Client: The target is pyruvate/ketoisovalerate oxidoreductase catalytic domain-containing protein: MLVKILTAGSGGQGVLTMGNVLGNAAMMDDYFTTYLPSYGAAMRGGTANCIVCISDEEVASPVASTPDILVAMNQPSLIAFISRLEPGGQLIYNADLVDFVPERGDIDMFSAPVNQVARRLGSERSANMVMLGALIQMIKIIKIETIVTSIEMMIGSKKKRAESSIHAVQAGYDGFPFK
The starting minibinder is: QKLSPETRELYRRAGRRFNYFMSDIDEDEGDEAIEKYLKAYNKDMNKKLGEKNGKEAFFLFDKR

Co-folded model of the target and the binder:
Amino acid sequence: MLVKILTAGSGGQGVLTMGNVLGNAAMMDDYFTTYLPSYGAAMRGGTANCIVCISDEEVASPVASTPDILVAMNQPSLIAFISRLEPGGQLIYNADLVDFVPERGDIDMFSAPVNQVARRLGSERSANMVMLGALIQMIKIIKIETIVTSIEMMIGSKKKRAESSIHAVQAGYDGFPFK
Amino acid sequence: QKLSPETRELYRRAGRRFNYFMSDIDEDEGDEAIEKYLKAYNKDMNKKLGEKNGKEAFFLFDKR
């Protein structure tokens, strides 16, 4: 088993934190995991993306020129990466910041209103965690409890922030597929 | 292609160090701090691995 997940967005959307939490949760569920973060030149308003590869075998290379799953946090990120998504792959995108999806008849597409959900929970900053929860429900390879543990390890320096993130990830998990 | 055991251990240690960094940063300054860390990490790993082209370096998160 090898799952290649590309998460893409802009600075301030917590894309790299999402990937770090995901990668460590996969490790805690006894997978071999690689994490390849990338940042654009301008952090605020710039691009951020990461590739997380999850496997039951040692991963030789983290290059995901053809990811199995695309998580798109905004319109520019979706446009930039949708052509790289493998035939038969899955797209989940932020319905609040994506106005249109280019046609790909060979993939499964899911929308998630992650900003709206996070705002209703009282912390729009946690939209990345709502998306992570939805992603976990969609792919079904990592336990939601393990994600919660990973959040506590990676974000736990501020207890209120960790609590908000845990509520957000649970809401995304419970809400997927949001229709 | 599998990495040598020595190279894998180098990336595994880097992953643990990055996780320590992520757990310690102030979230209000997180994006800027992360970018600064990654630039230094990429430079360090490219030097250690003999990469001339400034390749973005990855992390390994595994128990083995």
């Amino acid at each position: 088993m090898l799952v290649k997940i590309l998460t893409a967005g802009s600075g301030g959307q917590g894309v790299l934190t999402m990937g770090n939490v995901l990668g460590n949760a996969a490790m805690m569920d006894d997978y071999f995991t690689t994490y390849l973060p990338s940042y654009g030149a301008a952090m605020r308003g710039g691009t951020a993306n990461c590739i997380v590869c999850i496997s039951d075998e040692e991963v030789a290379s983290p290059v995901a020129s053809t990811p199995d799953i695309l998580v798109a946090m905004n319109q520019p990120s979706l446009i930039a990466f949708i052509s790289r998504l493998e035939p038969g792959g899955q797209l989940i995108y932020n319905a609040d910041l994506v106005d249109f999806v280019p046609e790909r008849g060979d993939i499964d597409m899911f929308s998630a209103p992650v900003n709206q959900v996070a705002r209703r929970l009282g912390s729009e900053r946690s939209a990345n965690m709502v998306m992570l929860g939805a992603l976990i429900q969609m792919i079904k390879i990592i336990k939601i409890e393990t994600i919660v543990t990973s959040i506590e390890m990676m974000i736990g320096s501020k207890k209120k922030r960790a609590e908000s993130s845990i509520h957000a990830v649970q809401a995304g998990y419970d809400g997927f597929p949001f229709k | 292609q599998k990495l040598s055991p020595e190279t894998r251990e180098l990336y595994r240690r880097a992953g643990r160090r990055f996780n320590y960094f992520m757990s310690d940063i102030d979230e209000d300054e997180g994006d800027e701090a992360i970018e600064k860390y990654l630039k230094a990490y990429n430079k360090d790993m490219n030097k250690k691995l003999g990469e001339k082209n400034g390749k973005e370096a990855f992390f390994l998160f595994d128990k083995r």

Consultant: All structures and binding changes here are computed predictions, not observations.

Client: Binder Met22 rests against target Thr17 and Asn20, and binder Leu38 against target Pro37. Does Met22Ser with Leu38Met make the binder stickier?

Consultant: No, it is predicted to be far less sticky, with no reliable pose. Serine may be too small to replace methionine's packing, but either change could be responsible.

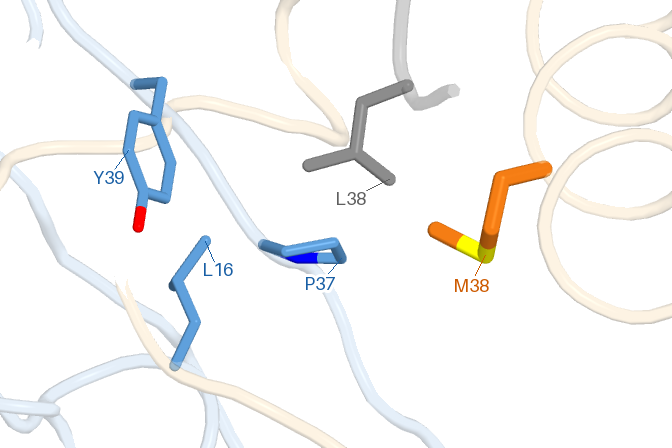
Leu38Met overlaid on the earlier pose, with the old side chain gray, the new orange, and target Leu16, Pro37 and Tyr39 blue. These views use one predicted model apiece and draw its polar contacts as dashes; some don't hold up in repeat predictions, and the text doesn't count them.

Client: Would Asn19Arg with Leu38Tyr be preferred? Besides Leu38's contact, this involves binder Asn19, which hydrogen-bonds to target Asn20 and Asn24.

Consultant: Yes, it is predicted to bind better and becomes the incumbent. Arg19 meets target Met27, while Tyr38 spans target Leu36, Pro37 and Tyr39. The broader ring plausibly helps, though neither change is isolated.

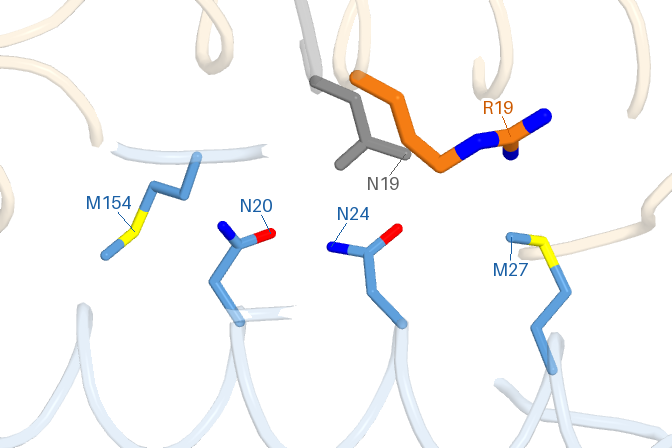
Asn19Arg beside target Asn20, Asn24, Met27 and Met154.

Client: Binder Lys39 touches target Tyr39; binder Lys63 touches target Met27 and salt-bridges to Asp30. Does Lys39Asp with Lys63Pro compromise binding?

Consultant: Yes, severely, in the prediction. No dependable pose emerges, so contacts cannot tell us whether the charge reversal or the proline is responsible.

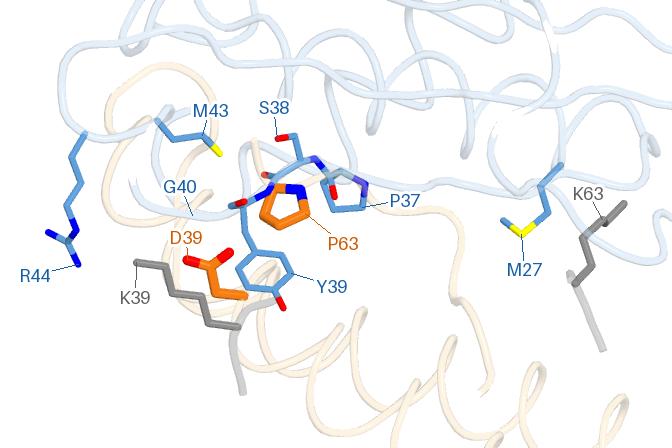
Lys63Pro and Lys39Asp overlaid on the earlier pose near target Met27, Tyr39 and Arg44.

Client: Should Glu27Ile with Phe61Met bind worse? Glu27 salt-bridges to target Arg161 and hydrogen-bonds to Ser165; Phe61, on the binder's strand, contacts target Gly23, Asn24, Met27, Thr33 and Tyr35.

Consultant: No, this mutant is expected to bind better, and both changes carry forward. Ile27 nestles against target Thr17, Met129 and Ile155, a largely nonpolar patch that may prefer it to a charge. Flexible Met61 keeps the ring's partners and adds target Asn20. Either could supply the gain.

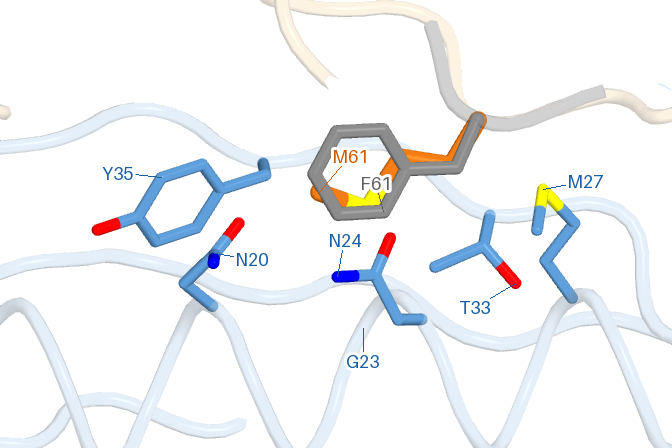
Phe61Met among target Asn20, Gly23, Asn24, Met27 and Tyr35.

Client: How does Phe18Leu with Phe58Val compare with the incumbent? Phe18 leans on target Tyr35, and Phe58 on target Thr34, Ser61 and Pro62.

Consultant: Modelled binding is much weaker. Leu18 still reaches target Tyr35, while Val58 loses Ser61. Smaller side chains probably fill these sites less fully than rings.

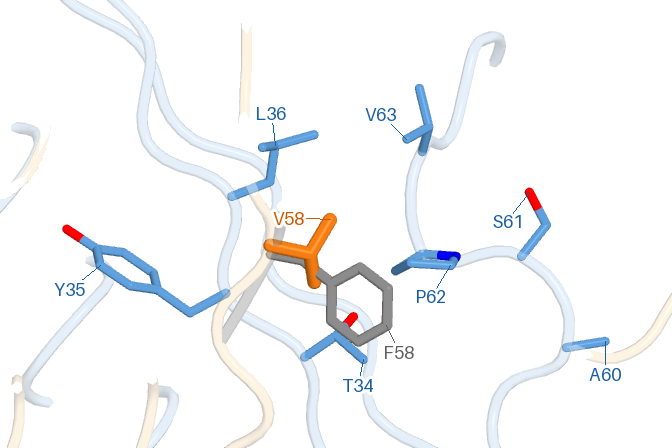
Phe58Val near target Thr34, Ser61 and Pro62.

Client: Is Ile25Val with Lys63Pro likely to be stickier? Binder Ile25 grazes target Met154 and Ile155, and Lys63 pairs with target Asp30.

Consultant: No, predicted binding is about unchanged, so the incumbent stays. Val25 brushes target Met154; Pro63 keeps target Met27 without the salt bridge. That bridge seems dispensable, casting suspicion on Lys39Asp earlier.

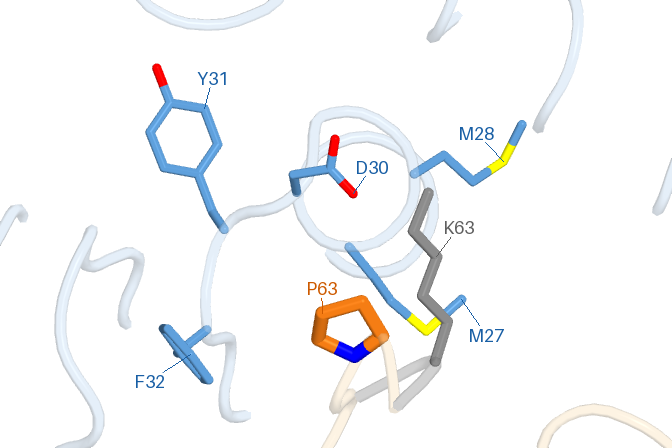
Lys63Pro near target Met27 and Asp30.

Client: Does Gly15Ala with Glu56Lys make it stickier? Gly15 has no lasting target contact, and Glu56 lies against target Leu36.

Consultant: No, it is computed to be less sticky. Ala15 gains no steady partner, Lys56 only skims target Leu36, and binder Asp26 loses its salt bridge to target Lys158. Either change might shift how the binder sits.

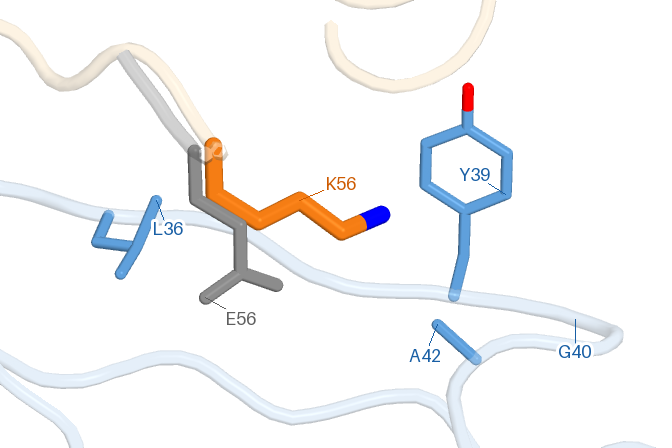
Glu56Lys near target Leu36 and Tyr39.

Client: Would Phe58Val with Lys63Pro be preferred? These replace the ring on target Thr34, Ser61 and Pro62 and the lysine on target Met27 and Asp30.

Consultant: No, the incumbent is predicted to bind better. Val58 touches target Leu36 and Pro62, and Pro63 moves to target Asp30, Tyr31 and Phe32. Since the proline is tolerated alongside Ile25Val, losing the ring is the likelier cost.

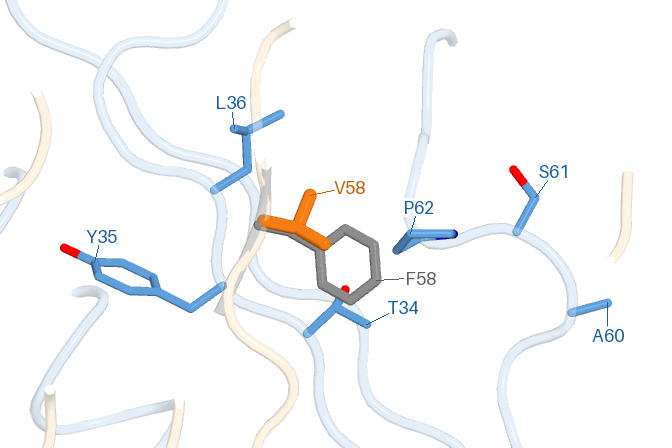
Phe58Val near target Thr34, Leu36 and Pro62.

Client: Binder Asp28 salt-bridges to target Arg125 and Arg161, while Asp62 hardly reaches target Met27. Does Asp28Gln with Asp62Phe compromise binding?

Consultant: Yes, predicted binding falls sharply. Gln28 touches target Arg125 but forms neither bridge. Phe62 takes up contacts typical of binder Met61, including the backbone hydrogen bond to target Thr33, suggesting that the strand slips out of register.

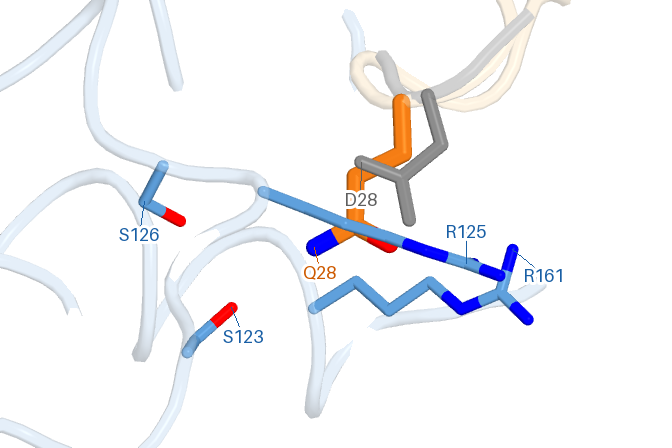
Asp28Gln near target Arg125 and Arg161.

Client: Should Asp31Tyr with Lys63Trp bind worse? Binder Asp31 hydrogen-bonds to the target backbone from Gly14 through Thr17, and Lys63 pairs with target Asp30.

Consultant: Yes, it is expected to be far worse, with no trustworthy pose. A small carboxylate suits a loop presenting backbone amides, where tyrosine probably cannot fit. The tryptophan may also contribute.

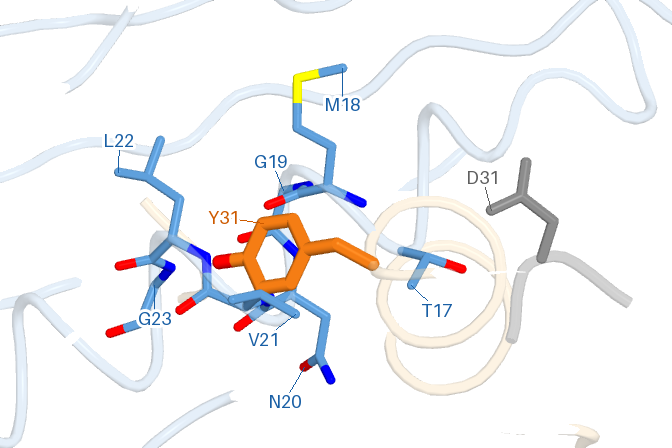
Asp31Tyr overlaid on the earlier pose near target Thr17 and Asn20.

Client: Describe Asp31Asn with Tyr38Ile. Asp31 holds that same loop, and Tyr38 covers target Leu36, Pro37 and Tyr39.

Consultant: It is modelled to bind much more weakly. Asn31 bonds to the backbone of target Gly11, Leu16 and Thr17, but not Gly14 or Val15. Ile38 trades target Leu36 for Ser38. The lost charge, the lost ring or both may matter.

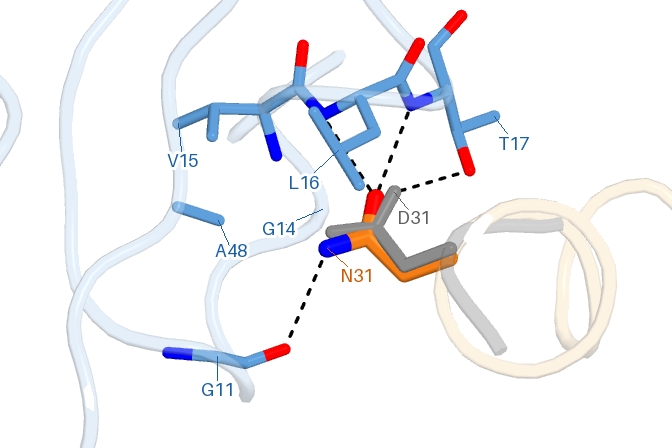
Asp31Asn beside target Gly11, Gly14, Val15, Leu16 and Thr17.

Client: Is Asp31Val with Met61Phe likely to be stickier? Asp31 grips the target loop, and Met61 sits between the target's Asn20 to Met27 stretch and its Tyr35 strand.

Consultant: No, the prediction is far less sticky, without a credible pose. Earlier designs accommodate Phe61, so the likely culprit is valine, whose side chain cannot hydrogen-bond.

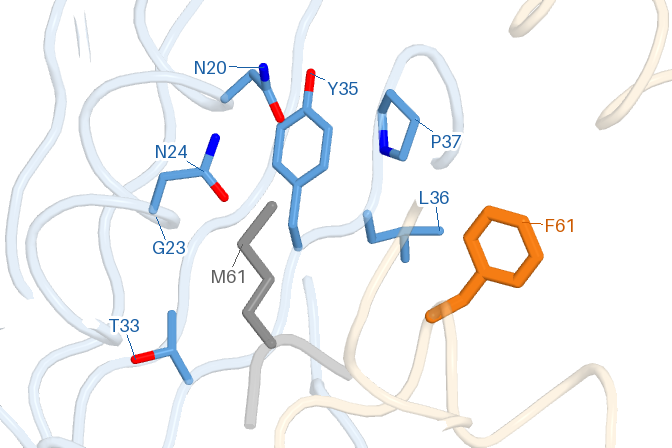
Met61Phe overlaid on the earlier pose near target Asn20, Asn24 and Tyr35.

Client: Does Ile27Thr with Glu56Gly make it stickier? Ile27 contacts target Thr17, Met129 and Ile155; Glu56 contacts target Leu36.

Consultant: No, it is predicted to be less sticky. Thr27 gains a hydrogen bond to target Ser165 but loses Met129, and Gly56 scarcely meets target Leu36. The polar bond apparently fails to repay the lost packing.

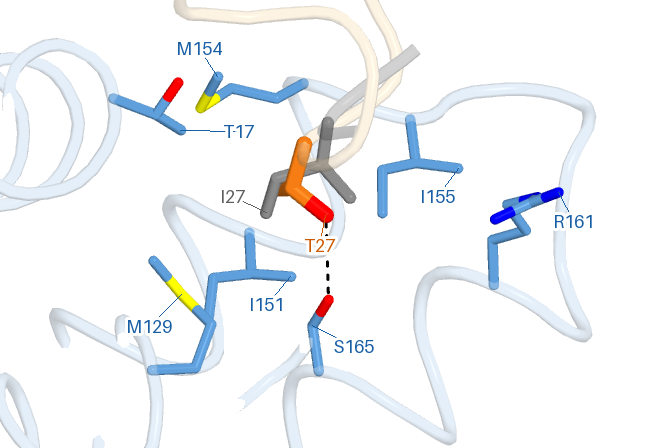
Ile27Thr among target Thr17, Met129, Ile155 and Ser165.

Client: Would Asp28Gln with Glu35Ile be preferred? Asp28 pairs with target Arg125 and Arg161, and Glu35 just brushes target Leu16.

Consultant: No, predicted binding is about equal, and the incumbent stays. Gln28 hydrogen-bonds with both arginines, and Ile35 rests on target Leu16 and Tyr39. Unless Ile35 masks a loss, this points to Asp62Phe as the earlier problem.

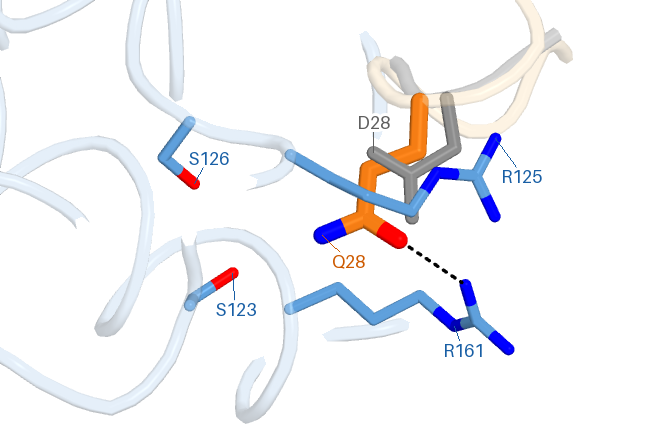
Asp28Gln beside target Arg125 and Arg161.

Client: Does Phe18Tyr with Glu56Asp compromise binding? Phe18 touches target Tyr35, and Glu56 target Leu36.

Consultant: Yes, computed binding drops steeply, and the pose is uncertain. The added hydroxyl might be unwelcome in a snug site, but there are no contacts to confirm that or clear the shorter acid.

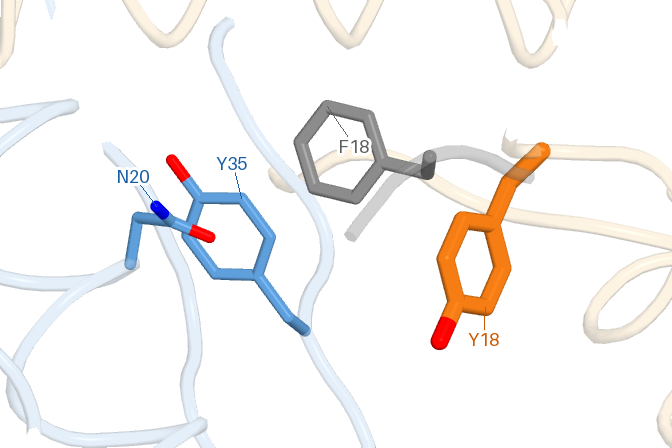
Phe18Tyr overlaid on the earlier pose near target Asn20 and Tyr35.

Client: Should Tyr38Phe with Met61Ser bind worse? Tyr38 spans target Leu36, Pro37 and Tyr39; Met61 reaches target Asn20, Gly23, Asn24, Met27, Thr33 and Tyr35.

Consultant: Yes, far worse by prediction. Phe38 retains only target Pro37. Ser61 keeps the backbone bond to target Thr33 but otherwise touches only Met27, suggesting that strand pairing needs side-chain packing around it.

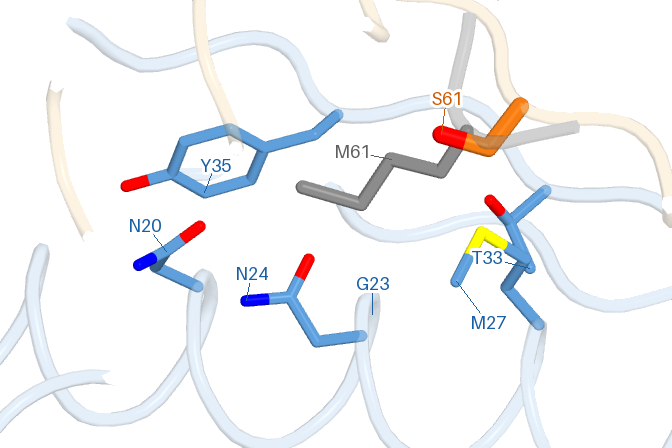
Met61Ser among target Asn20, Met27, Thr33 and Tyr35.

Client: How does Arg19Leu with Phe59Met compare? Arg19 touches target Met27; Phe59 pairs backbones with target Tyr35 and lies against it and Pro37.

Consultant: Expected binding is much weaker. Leu19 keeps target Met27, and Met59 keeps target Tyr35 but loses Pro37. Losing ring packing against proline is a plausible cause, though Arg19Leu may share the blame.

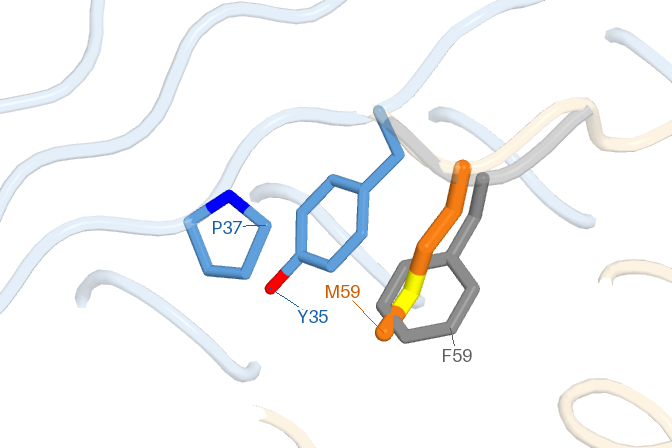
Phe59Met beside target Tyr35 and Pro37.

Client: Which design comes out best?

Consultant: The one carrying Asn19Arg, Glu27Ile, Leu38Tyr and Phe61Met, predicted to bind far better than the start: QKLSPETRELYRRAGRRFRYFMSDIDIDEGDEAIEKYYKAYNKDMNKKLGEKNGKEAFFLMDKR

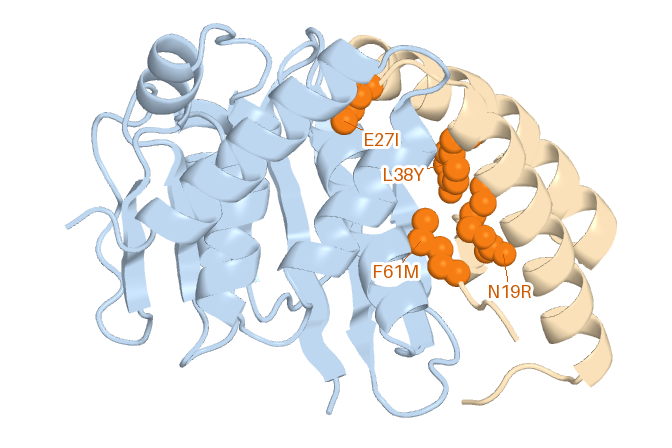
The final complex, with the target pale blue, the binder pale orange and the changed side chains as orange spheres.

Client: What does this target want from a binder?

Consultant: With changes made in pairs, individual roles remain inferences. On the binder's second helix, the predictions favor aspartate at 31 for the target's Gly14 to Thr17 backbone, nonpolar isoleucine at 27 for target Met129 and Ile155, and tyrosine at 38 over target Pro37. They favor a binder strand paired with target Thr33 and Tyr35, carrying phenylalanine at 59 and space-filling methionine at 61, supported by binder Phe18, Arg19 and Phe58.

Binder positions 25, 28, 35 and 63 appear more forgiving. The predictions disfavor replacing binder Asp31, shrinking its aromatic residues or Met22 and Met61, reversing the charge at 39 or 56, and placing a ring at 62 that could compete for Met61's site.